Target, 2-oxoacid:ferredoxin oxidoreductase subunit gamma: MKKRNRYEIAFTGAGGQGMILAGLVMADAVAIVENRYAVQSAMYGPEARLGSSRSDVIISDSEIGYPKATRPDLLLVMNQDSCTKYTKLLKENGLLICDTTYVSHIPGEKNIKNLYKIPFSRIARSEFGTPLVANIMALGFISAKTGIVKKESLAEAIKRRVKEKFVNLNLKALERGYELGKEM

Starting binder: HELGENEVEIYAVSYWDKKEKTLKVKVRIYTKSEEIKKNARESVRKAVLERNKGVKVKVEIIFEE

Every structure and binding effect described here is a computed prediction, not a measurement.

## Mutant 1

A12L with S14I gives a large predicted loss. Both positions, in the binder's first strand, keep their backbone hydrogen bonds to target A42 and Q40. Isoleucine cannot replace the serine's additional hydrogen bond to Q40, a plausible cost, though the two substitutions are not separated.

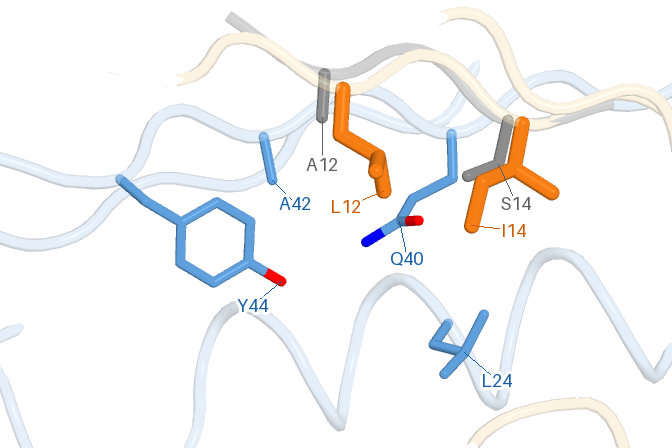
S14I and A12L near target L24, Q40, A42 and Y44, with old side chains gray, new ones orange and target residues blue. Throughout, dashed lines are the polar contacts of just the one model drawn; the discussion ignores those that don't recur across predictions.

## Mutant 2

E7D with R51Y is predicted to be harmful. The shorter aspartate in the binder's loop no longer reaches target P46. In the binder's helix, Y51 leans against target L24 but gives up the arginine's hydrogen bond to Y44. Either lost contact could matter.

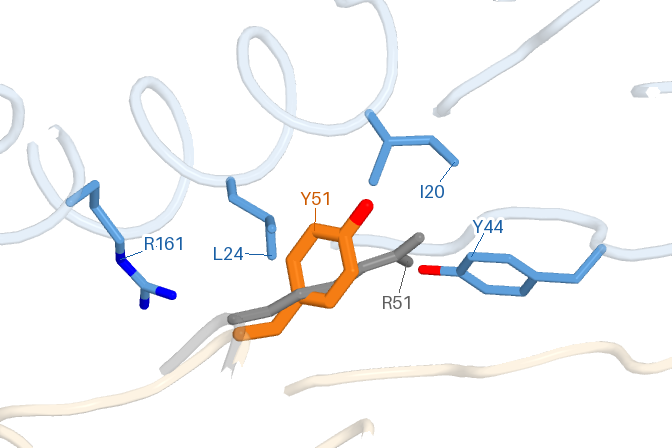
R51Y with target I20, L24, Y44 and R161.

## Mutant 3

With E7S, E9F and K53R, predicted binding is weaker. Binder positions 7 and 9 both leave target P46, the phenylalanine settling against M43, while R53 only grazes target R160. Binder Y11 also loses target P67, so contact thins near both prolines.

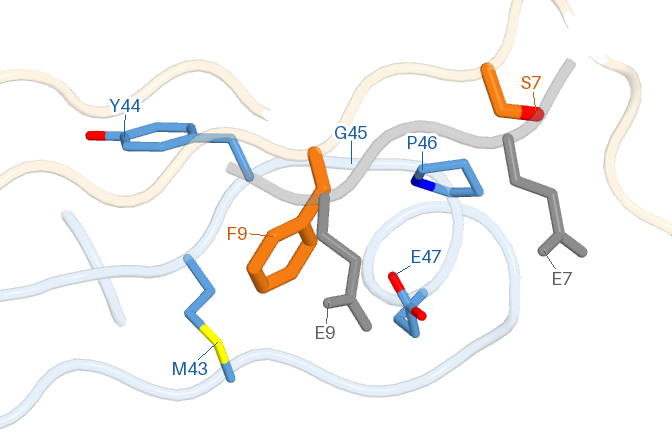
E9F and E7S beside target M43 through E47.

## Mutant 4

E9M with A12L is predicted to be harmless, and the parent sequence stays. Binder M9 trades target P46 for M43, and L12 keeps the backbone bond to A42. Since leucine is tolerated here, S14I becomes the likelier cause of the loss in mutant 1.

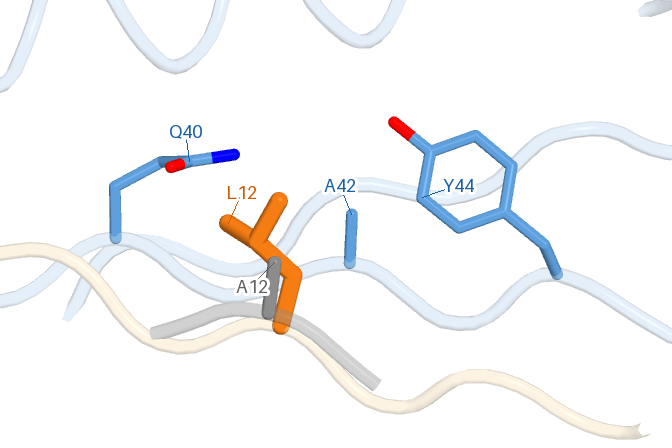
A12L with target Q40, A42 and Y44.

## Mutant 5

The predicted effect of L3I with N52Y is negative. Binder position 3 has no lasting contact either way. Y52 rests on target L24 but drops the asparagine's hydrogen bond to R161. A new backbone bond from binder K53 to R161 apparently does not compensate, and binder Y11 slips off P67.

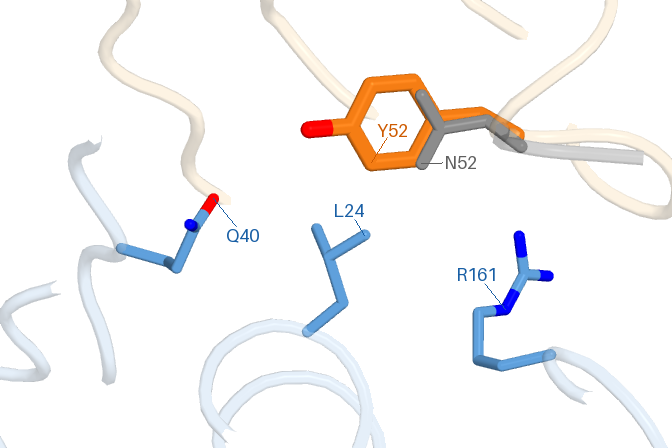
N52Y with target L24, Q40 and R161.

## Mutant 6

E7R with E9A brings a predicted loss. Binder R7 finds no stable partner, and the small A9 only brushes target M43 and Y44. Both glutamates had lain against target P46, again suggesting that this contact has value.

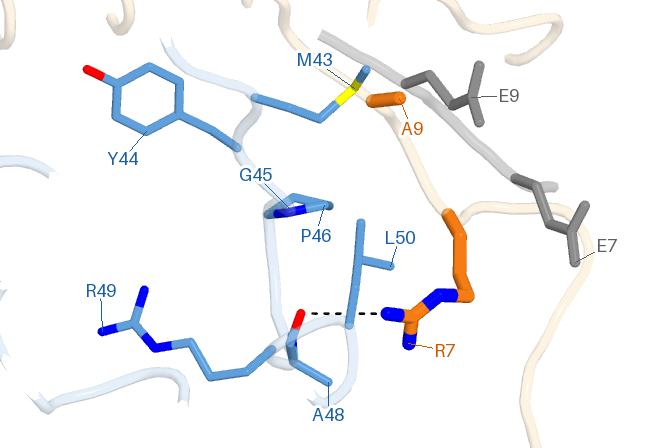
E9A and E7R near target M43 through P46 and A48 through L50.

## Mutant 7

S14H with W16M leaves predicted binding about level, and neither is kept. Unlike isoleucine, binder H14 preserves the extra hydrogen bond to target Q40, and it also reaches L24. Binder M16 retains target I32 but loses A31, so small gains and losses may cancel.

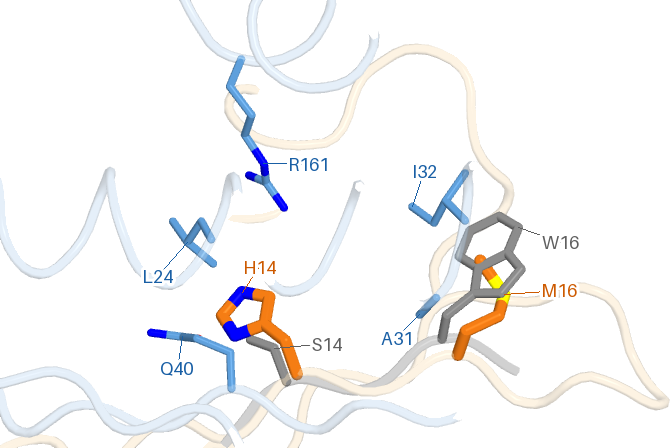
S14H and W16M with target L24, A31, I32, Q40 and R161.

## Mutant 8

L3F, E9K and V13L are predicted to be very harmful together. Binder F3 stays off the target, and L13 adds target V39 to its P67 contact. However, K9 leaves target P46, binder Y11 loses P67, and binder R51 loses its backbone bond to R161. These scattered changes single out no one cause.

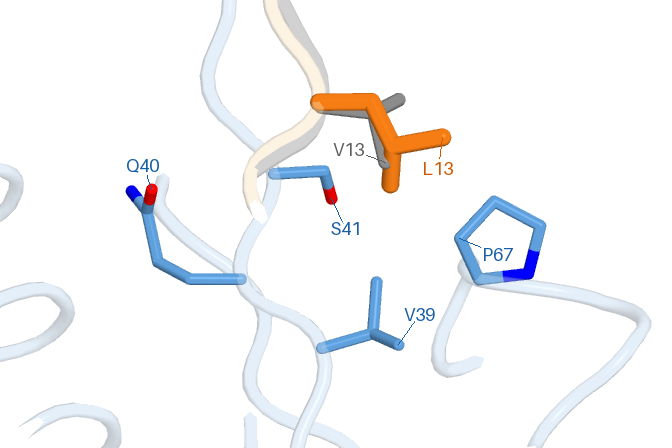
V13L with target V39, Q40, S41 and P67.

## Mutant 9

A12V with K18F yields a predicted gain and becomes the parent sequence. Valine suits a strand, and binder V12 adds contact with target Y44 while keeping the A42 backbone bond. In the binder's loop, F18 exchanges the lysine's hydrogen bond to target N35 for a broad ring lying against A31, N35 and Y37. Added nonpolar contact at either site may explain the gain.

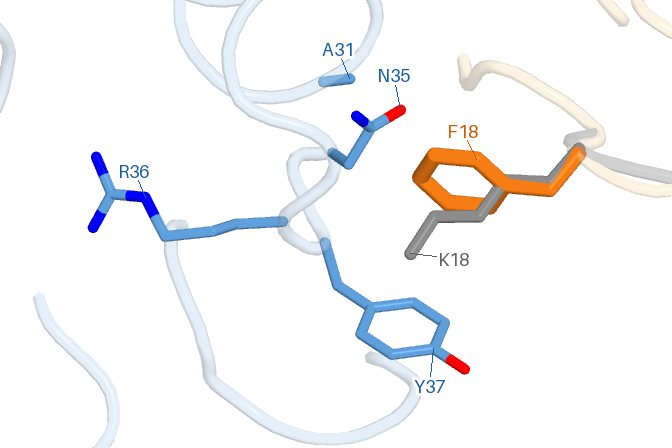
K18F with target A31, N35, R36 and Y37.

## Mutant 10

Predicted binding is weaker with E7D, I10V and Y11L. All three shrink binder side chains: D7 loses target P46, and V10 holds Y44 only through the backbone. L11 keeps just M43 from the tyrosine's wide footprint, which included a hydrogen bond to target S41.

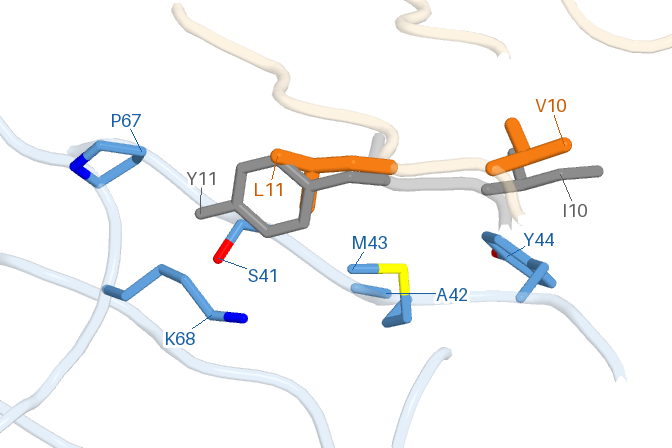
Y11L and I10V with target S41 through Y44, P67 and K68.

## Mutant 11

Y11E, Y15A and W16Y are predicted to be helpful, and all enter the parent sequence. Binder E11 covers less surface than tyrosine but forms a salt bridge with target K68, which leucine could not offer. Y16 preserves contact with target A31 and I32, while A15 largely releases V39. Binder K19 gains a hydrogen bond to target Y37, and F18 loses A31. The charge pair is an appealing explanation, but it is not isolated.

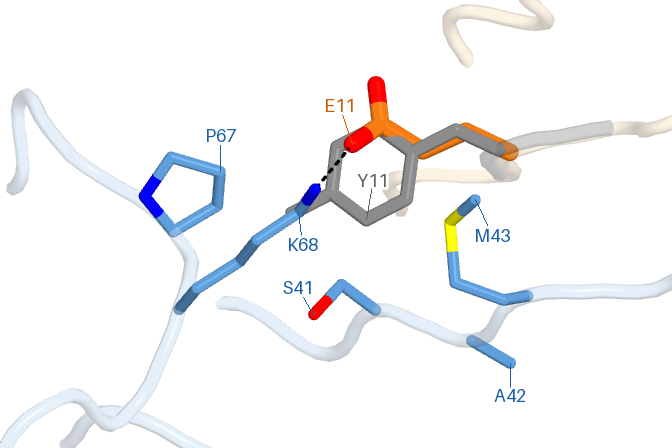
Y11E with target S41, A42, M43, P67 and K68.

## Mutant 12

For E11D, V12P and Y16E, the predicted effect is strongly negative. The binder adopts a different pose, without the salt bridge to target K68, the backbone bond to A42 or the contact with A31 and I32. Proline lacks the backbone NH used in strand pairing, and glutamate is a poor match for a nonpolar patch, so several disruptions probably combine.

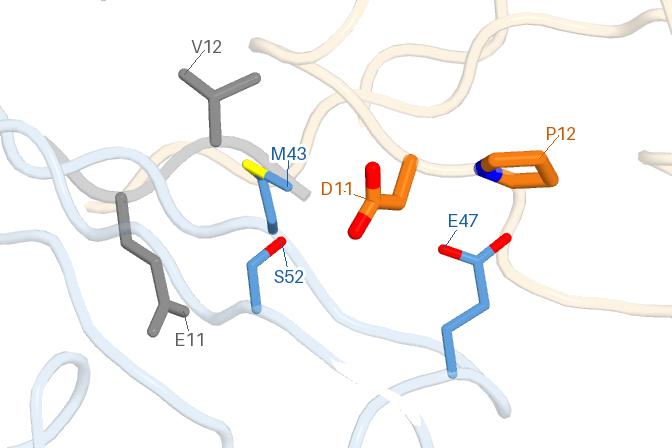
E11D and V12P near target M43, E47 and S52, with the old binder laid onto the new pose.

## Mutant 13

E5P with V13I makes little predicted difference, so the parent sequence stands. Binder position 5 remains clear of the target, and I13 meets target P67 as valine did. Either branched side chain seems adequate.

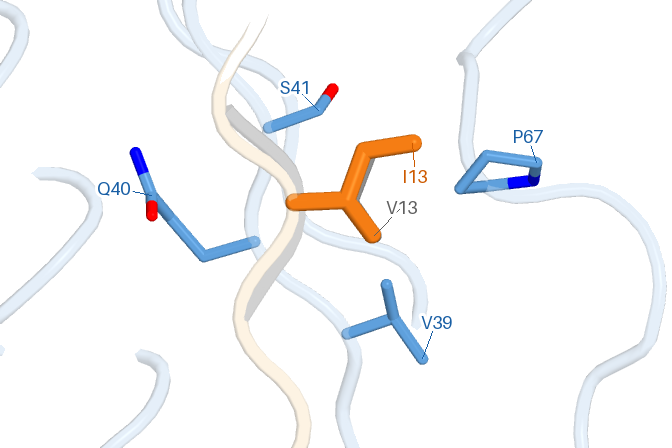
V13I with target V39, Q40, S41 and P67.

## Mutant 14

E9D with R51S is predicted to be harmful. Binder E9, which lies against target M43 in the parent sequence, becomes too short to do more than skim it. S51 keeps the backbone bond to target R161, so the listed change at position 9 is the more visible one, though losing the long arginine may also count.

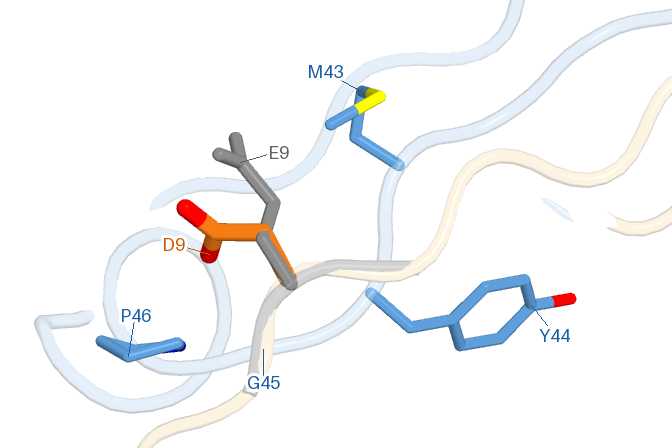
E9D with target M43, Y44, G45 and P46.

## Mutant 15

V8Q, E9F and V55Y are predicted to be neutral overall and are not carried forward. Binder Q8 remains peripheral, F9 spreads across target M43, G45 and P46, and Y55 hydrogen-bonds to D28 and R161. Meanwhile, binder K19 and R51 lose their bonds to target Y37 and R161, perhaps offsetting the additions.

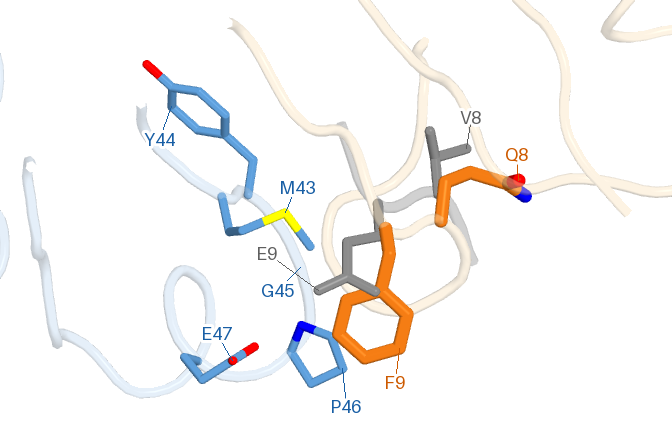
E9F and V8Q beside target M43 through E47.

## Mutant 16

E11Y with V12P produces a predicted loss. Binder P12 keeps a backbone bond to target A42 and contact with Y44, so proline need not undo the pairing. Y11 touches M43 but forfeits the salt bridge to target K68. This supports a role for that charge pair, although proline may share the cost.

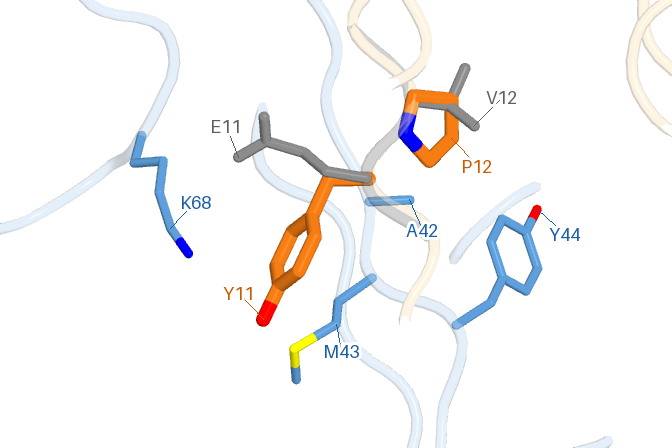
V12P and E11Y with target A42, M43, Y44 and K68.

## Mutant 17

With L23M and N52E, predicted binding is stronger, and both are kept. Binder E52 turns a hydrogen bond with target R161 into a salt bridge, the likely benefit given the loss that accompanied tyrosine here. M23, in the second strand, only lightly meets target D28, I32 and R161, while binder R51 gains contact with L24.

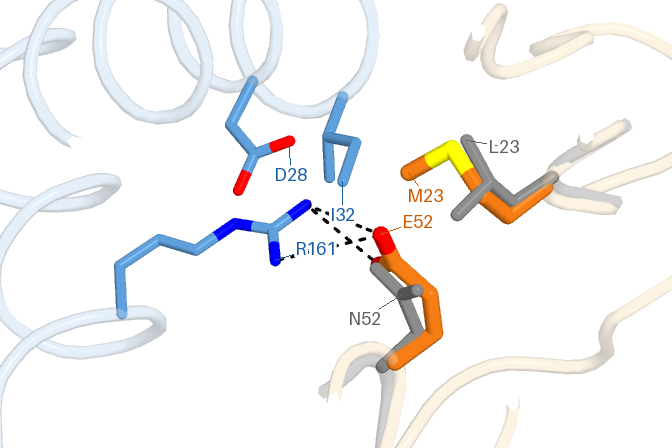
N52E and L23M with target D28, I32 and R161.

## Final design

Mutant 17 is the best overall, with a confidently modelled interface and much stronger predicted binding than the start. It carries Y11E, A12V, Y15A, W16Y, K18F, L23M and N52E.

Final binder: HELGENEVEIEVVSAYDFKEKTMKVKVRIYTKSEEIKKNARESVRKAVLEREKGVKVKVEIIFEE

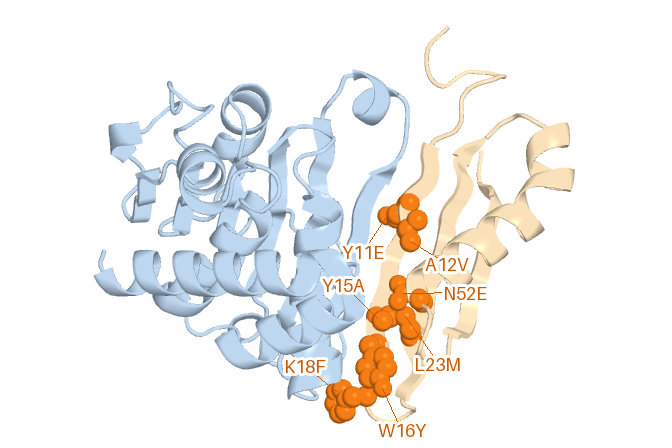
The final complex, with the target pale blue, the binder pale orange and side chains that differ from the start as orange spheres.

## What the target wants

The predictions favor a binder strand that pairs through the backbones of positions 10, 12 and 14 with target Y44, A42 and Q40. Branched nonpolar residues suit positions 12 and 13, against target Y44 and P67. Position 14 does well with serine or histidine, although the serine's extra bond to Q40 is absent from the final model.

Glutamates at binder positions 11 and 52 are favored opposite target K68 and R161. Aromatic rings suit position 16, over target A31 and I32, and position 18, beside N35 through Y37. Position 7 appears to prefer glutamate for reaching target P46, while position 9 accepts glutamate, methionine or phenylalanine against M43.

The predictions disfavor mutants with short side chains at binder positions 7 or 9, proline at 12, isoleucine at 14, an acid at 16, or tyrosine at 52. Arginine remains the best-supported choice at 51, despite lying near the like charge of target R161. Every substitution was tested in combination, so these individual preferences are inferences.